Interviewer: The target is an integrase from Burkholderiaceae, possibly a single domain of it: MHDDASDALSQHMIDLRTWISDWYDHAFKAGLVRPPFTVDDAIVERLEGYFKAGLTPAEGAIAFFGFVH

The starting minibinder is: SEYVEAEKTKIQLEIFVYVRYIFPVIRRAAERAGGEGVELVDEVGRAVKKRVGEEIRTMSLEELRVALRLAKELARIAEEAAAQ

Backbone model:
Amino acid sequence: MHDDASDALSQHMIDLRTWISDWYDHAFKAGLVRPPFTVDDAIVERLEGYFKAGLTPAEGAIAFFGFVH
Amino acid sequence: SEYVEAEKTKIQLEIFVYVRYIFPVIRRAAERAGGEGVELVDEVGRAVKKRVGEEIRTMSLEELRVALRLAKELARIAEEAAAQ
């Protein structure tokens, strides 16, 4: 059984998942991270914070890894 | 290869999205039922997230794809259970 509230929560998860995938792709292609990258709960919590704050994946990559001098 | 490792990392991140989703859904259900069990949900959630991090670190790409499907199903089940 599908429920409209469940669909809305699922869409949030789809959007977050897509954002995080784009975030990692950007960081990897830009050379900001090299595999292997250790994933844990704290990292994903931080990324969700960037997503909710409205950062683009590129802005999130800079915020997480970047230091521009 | 770096491309394989990058794909594994993306799947690990996606698994965590679903795992992190499960416990807030259950927590909201516990809150609506009068708040009993909220502390237990928080404790279990922390332990599960820690264990998931330990387990996915050594998985192959194929194992991670299977784990992702499972995490998605568990999230769907949690939503359905919380809606009842």

Designer: All the structures and outcomes here are computed predictions, with no laboratory measurement behind them.

Interviewer: What happens in the first step, with Lys10→Trp + Leu13→Trp in the binder?

Designer: Predicted binding is far weaker, so the start remains the working design. Binder Lys10 forms a salt bridge with target Asp25, and binder Leu13 nestles among target Ile20, Trp23, Tyr24 and Val39. Neither tryptophan can be placed reliably. Crowding and the lost charge pair are plausible causes, but neither replacement can be singled out.

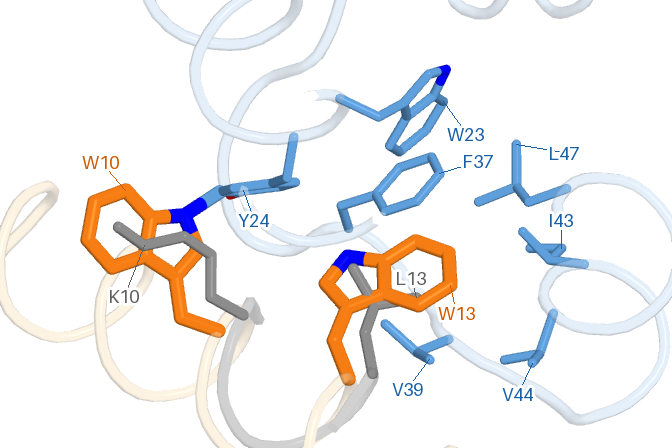
Binder Leu13→Trp + Lys10→Trp, with old side chains gray, new ones orange, and target residues including Trp23, Tyr24 and Val39 blue. Throughout, dashed lines are the polar contacts of just the one model drawn; the text counts only contacts that most of the models share.

Interviewer: What about Tyr21→Trp?

Designer: It ranks about the same, and the tyrosine stays. Either ring lies against target Leu9 and Met13, so the larger one seems to add nothing on this hydrophobic patch.

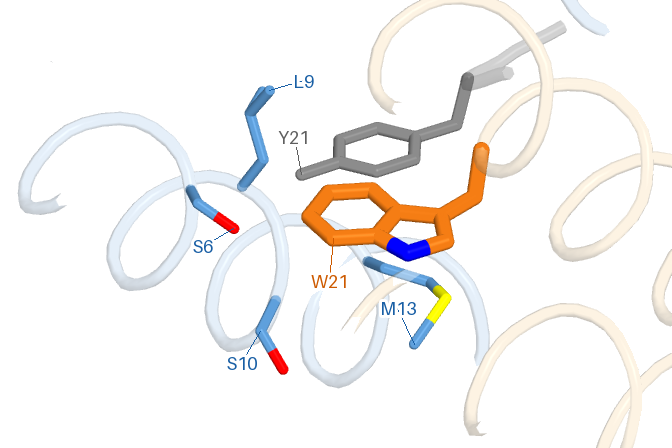
Binder Tyr21→Trp beside target Leu9 and Met13.

Interviewer: And Arg20→Thr + Lys49→His + Glu79→Thr?

Designer: That ranks far lower and is dropped. Binder Arg20 forms salt bridges with target Asp41 and Glu48, whereas the short threonine only grazes target Val44. Binder His49 still touches Asp41 but lacks lysine's salt bridge, and position 79 stays against target Ser6. Losing positive charge opposite an acidic patch is the likely cost.

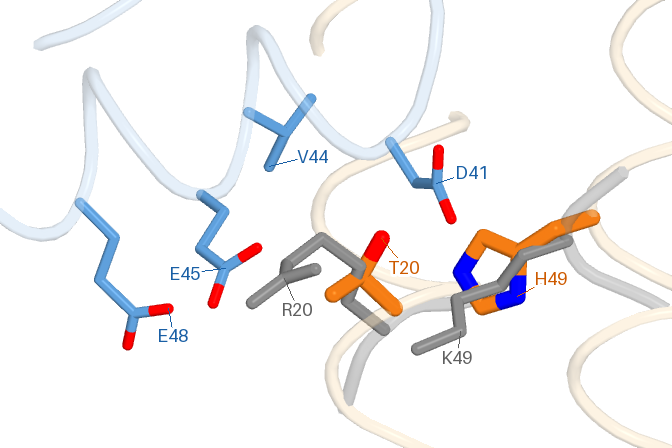
Binder Arg20→Thr + Lys49→His with target Asp41, Val44, Glu45 and Glu48.

Interviewer: How does Tyr3→Met + Phe16→Ile + Tyr18→Gln fare?

Designer: Predicted binding is essentially unchanged, and none is kept. Binder Met3 hardly reaches target Phe28, and binder Ile16 loses target Asp41 while holding Val39 and Val44. Binder Gln18 preserves tyrosine's hydrogen bond to target Arg17, which may explain why losing that ring is tolerated.

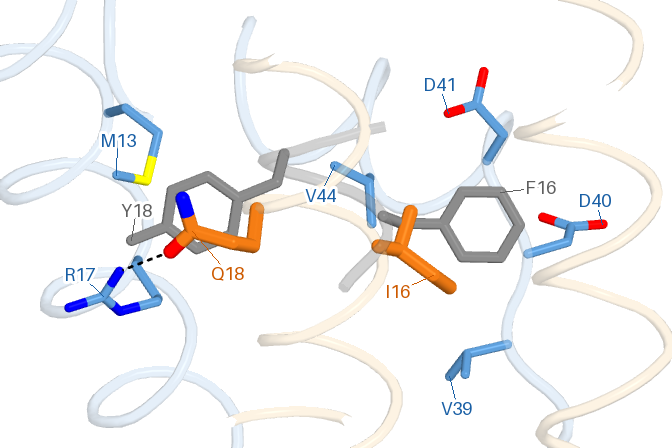
Binder Phe16→Ile + Tyr18→Gln with target Met13, Arg17, Val39 and Val44.

Interviewer: What does Phe16→Leu + Leu70→Arg do?

Designer: It is predicted to bind better and becomes the working design. Binder Leu16 keeps target Val39, Asp40 and Val44 as neighbours but gives up Asp41. Position 70, on the binder's third helix, has no lasting target contact before or after. Elsewhere, binder Arg20 gains a salt bridge to target Glu45, and binder Arg57 meets target Thr38. The benefit may be indirect, and it cannot be assigned to either replacement.

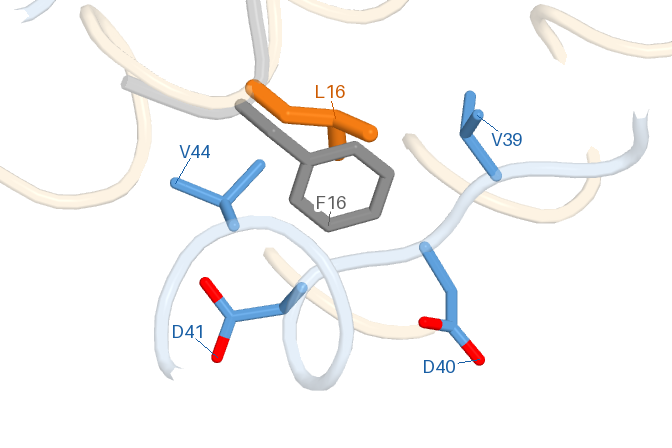
Binder Phe16→Leu near target Val39, Asp40, Asp41 and Val44.

Interviewer: How about Tyr18→Trp + Tyr21→Leu + Lys49→Tyr?

Designer: Predicted binding is much weaker, so the working design stands. Binder Tyr18 rests on target Met13 and Arg17, while tryptophan merely brushes target Ile14 and Arg17. Binder Leu21 still reaches target Leu9 and Met13, but binder Tyr49 cannot form a salt bridge with target Asp41. Poorer packing and lost charge may both contribute.

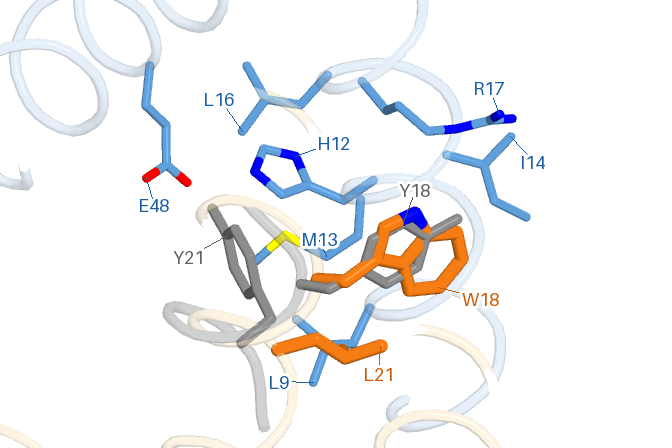
Binder Tyr21→Leu + Tyr18→Trp with target Leu9, Met13, Ile14 and Arg17.

Interviewer: What comes of Glu2→Ile + Leu16→Trp + Ala75→Lys?

Designer: This ranks higher, and all three carry forward. Binder Ile2 meets target Phe28 and Pro35 as glutamate does, but is a more natural match for their nonpolar surfaces. Binder Trp16 covers target Asp40, Asp41 and Val44. From the third helix, binder Lys75 reaches target Met13, where alanine has no stable contact. This step alone cannot apportion the gain.

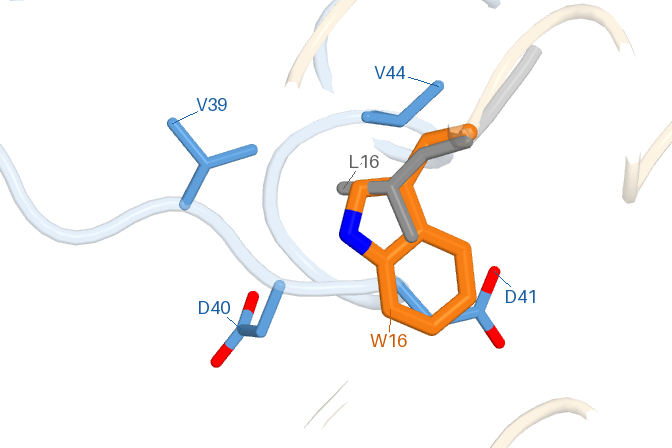
Binder Leu16→Trp near target Val39, Asp40, Asp41 and Val44.

Interviewer: And Pro24→Lys?

Designer: Predicted binding is stronger, and the lysine joins the working design. Proline, in the binder's first helix, scarcely reaches target Leu9. Lysine lies against that leucine and forms a salt bridge with target Glu48. Its long, charged side chain probably suits both, and removing proline may also steady the helix. The gain comes despite losses elsewhere, including binder Arg28's salt bridge to target Asp3.

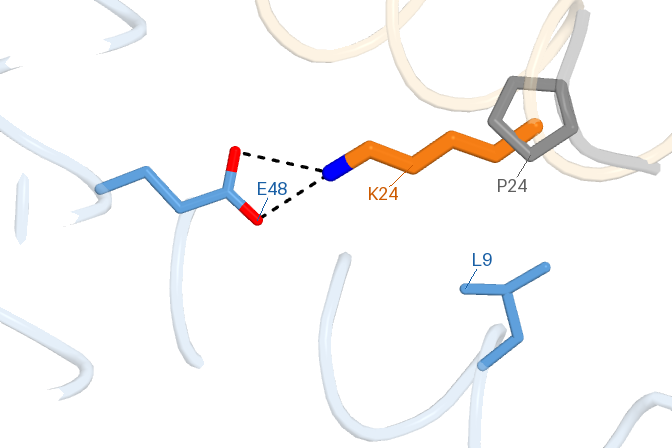
Binder Pro24→Lys with target Leu9 and Glu48.

Interviewer: What does Tyr3→Glu change?

Designer: The ranking hardly moves, so tyrosine remains. Glutamate gives up the contact with target Phe28, which suggests that this particular contact contributes little.

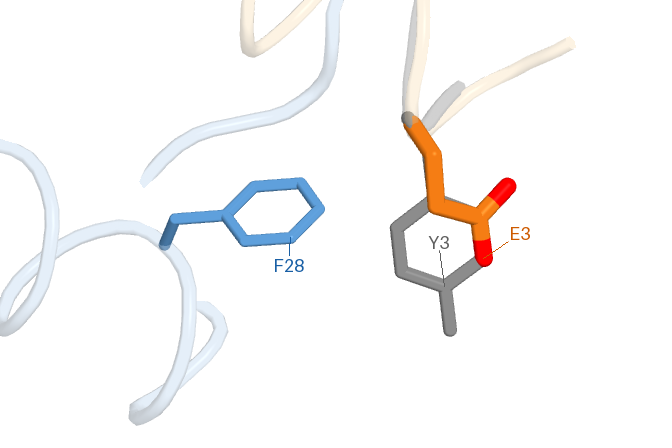
Binder Tyr3→Glu beside target Phe28.

Interviewer: How does Ala6→Phe + Glu14→Asp + Arg28→Glu compare?

Designer: It ranks about level and is not adopted. Binder Phe6 adds target Pro35 to its contacts with Tyr24 and Phe28, and binder Asp14 gains a salt bridge to target Arg17. Binder Glu28, however, only skims target Leu9, where arginine sits closely. Gains and losses may cancel, or all may be minor.

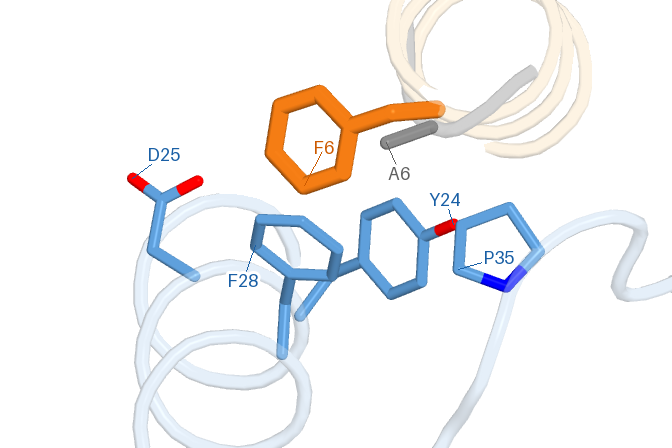
Binder Ala6→Phe among target Tyr24, Phe28 and Pro35.

Interviewer: What about Trp16→Leu on its own?

Designer: It is predicted to bind about equally well, and tryptophan stays. Leucine trades target Asp41 for Val39 while keeping Asp40 and Val44. This suggests that the earlier gain owes more to binder Ile2, Lys75 or both than to tryptophan.

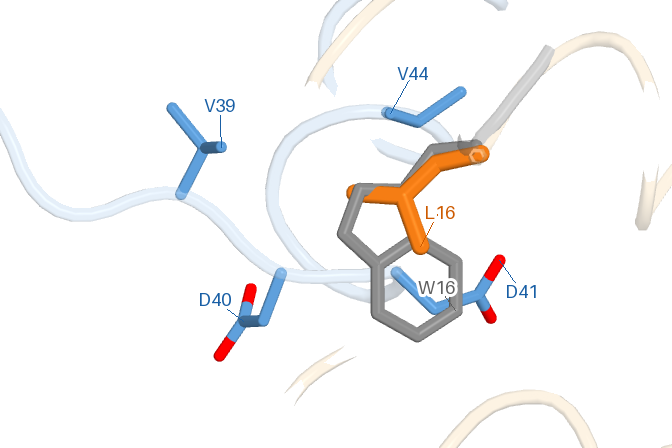
Binder Trp16→Leu near target Val39, Asp40, Asp41 and Val44.

Interviewer: And Tyr21→Asp?

Designer: That is predicted to bind far worse and is discarded. Binder Tyr21 covers target Leu9, Ser10 and Met13, while aspartate holds on to none of them. Binder Val17 and Tyr18 also lose target Met13. A short, charged side chain apparently cannot serve a hydrophobic patch that accepts either tyrosine or tryptophan.

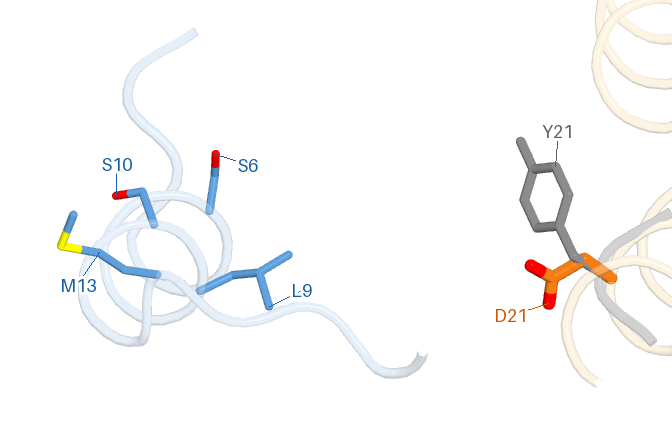
Binder Tyr21→Asp beside target Leu9, Ser10 and Met13.

Interviewer: What happens with Trp16→Leu + Lys24→Arg + Ala83→Ser?

Designer: Predicted binding is similar, leaving the working design as it is. Binder Arg24 reproduces lysine's contact with target Leu9 and its salt bridge to Glu48, so either long, positive side chain seems to serve. Binder Leu16 again swaps target Asp41 for Val39, and binder position 83 stays off the interface.

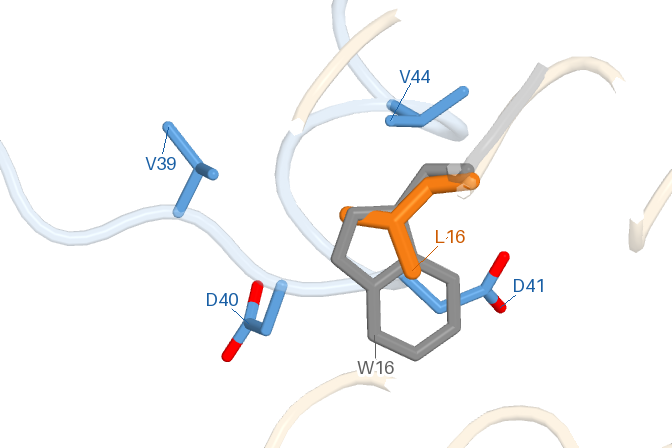
Binder Trp16→Leu with target Val39, Asp40, Asp41 and Val44.

Interviewer: How does Ile2→Asn fare?

Designer: It ranks much the same, and isoleucine is retained. The contact shifts from target Phe28 to Pro35, so a hydrophobic side chain does not appear essential at this end of the binder.

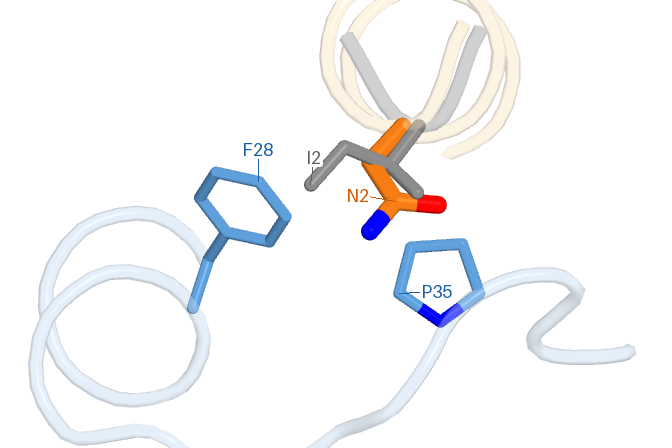
Binder Ile2→Asn near target Phe28 and Pro35.

Interviewer: What about Thr9→Gly + Trp16→Leu + Lys49→Arg?

Designer: This ranks lower and is set aside. Binder Thr9 sits against target Tyr24 and Phe37 and hydrogen-bonds to the Phe37 backbone. Glycine loses that bond and makes only glancing contact. Binder Leu16 holds target Asp40 and Val44, and binder Arg49 gains a salt bridge to target Asp41. Since leucine alone is neutral, glycine, which also tends to loosen helices, is the likeliest cause, though it is not isolated.

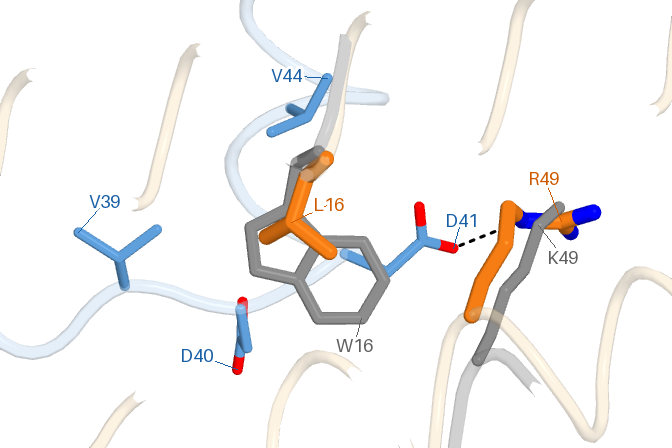
Binder Trp16→Leu + Lys49→Arg with target Asp40, Asp41 and Val44.

Interviewer: And Val25→Met?

Designer: There is no real change in predicted binding, so valine stays. Both side chains only brush target Leu9, and methionine's extra length finds nothing new.

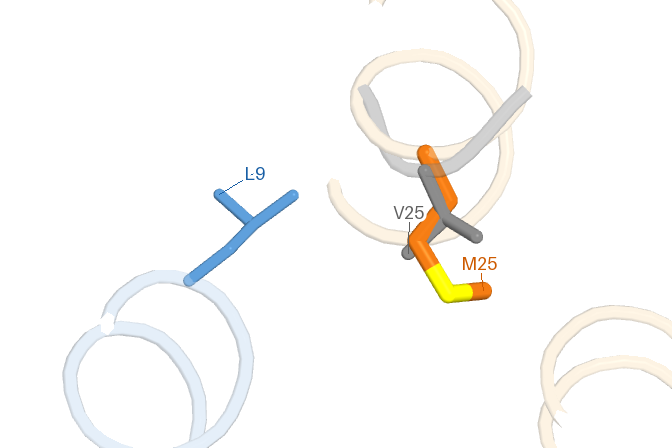
Binder Val25→Met near target Leu9.

Interviewer: What does Trp16→Leu + Ala71→Leu + Ala78→Val do?

Designer: It ranks alongside the working design and is not kept. Binder Leu16 again lies on target Val39, Asp40 and Val44. Positions 71 and 78, on the binder's third helix, make no persistent target contact with either small or larger side chains.

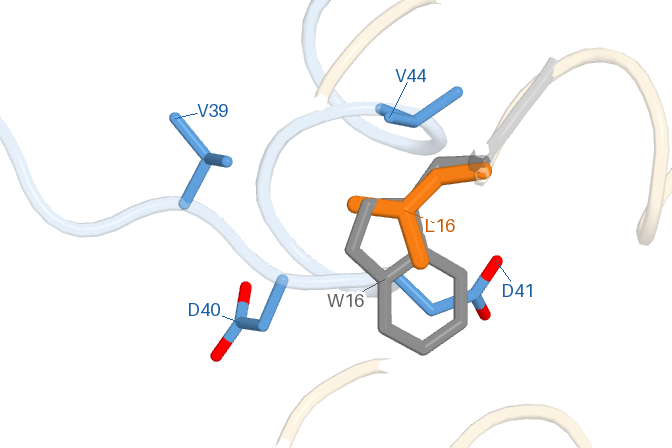
Binder Trp16→Leu beside target Val39, Asp40, Asp41 and Val44.

Interviewer: Which design is best overall?

Designer: The one carrying Glu2→Ile + Phe16→Trp + Pro24→Lys + Leu70→Arg + Ala75→Lys. It is predicted to bind far better than the start, with a confidently modelled interface. Its sequence is: SIYVEAEKTKIQLEIWVYVRYIFKVIRRAAERAGGEGVELVDEVGRAVKKRVGEEIRTMSLEELRVALRRAKELKRIAEEAAAQ

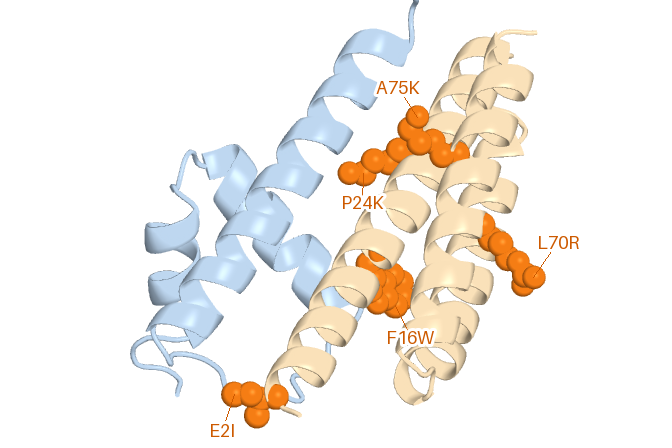
The final complex, with the target pale blue, the binder pale orange and side chains that differ from the start as orange spheres.

Interviewer: So what does this target want from a binder?

Designer: The predictions favor a long first helix that matches hydrophobic and acidic patches in turn. Binder Arg20 and a lysine or arginine at 24 supply positive charge to target Asp41 and Glu48, with binder Lys49 nearby. An aromatic residue at binder position 21 covers target Leu9 and Met13. The evidence is clearest for 21 and 24, where single replacements change the outcome.

Combined replacements suggest keeping binder Thr9 against the target's Phe37 backbone, binder Lys10 paired with target Asp25, and a moderately sized hydrophobic residue at binder position 13. Binder position 18 seems suited to a side chain that can hydrogen-bond to target Arg17. Position 16 of the binder accepts leucine or tryptophan, while 2, 3 and 25 appear tolerant.

The predictions disfavor aspartate at binder position 21, along with combinations that put tryptophans at 10 and 13, strip the positive charge from 20 and 49, or place glycine at 9.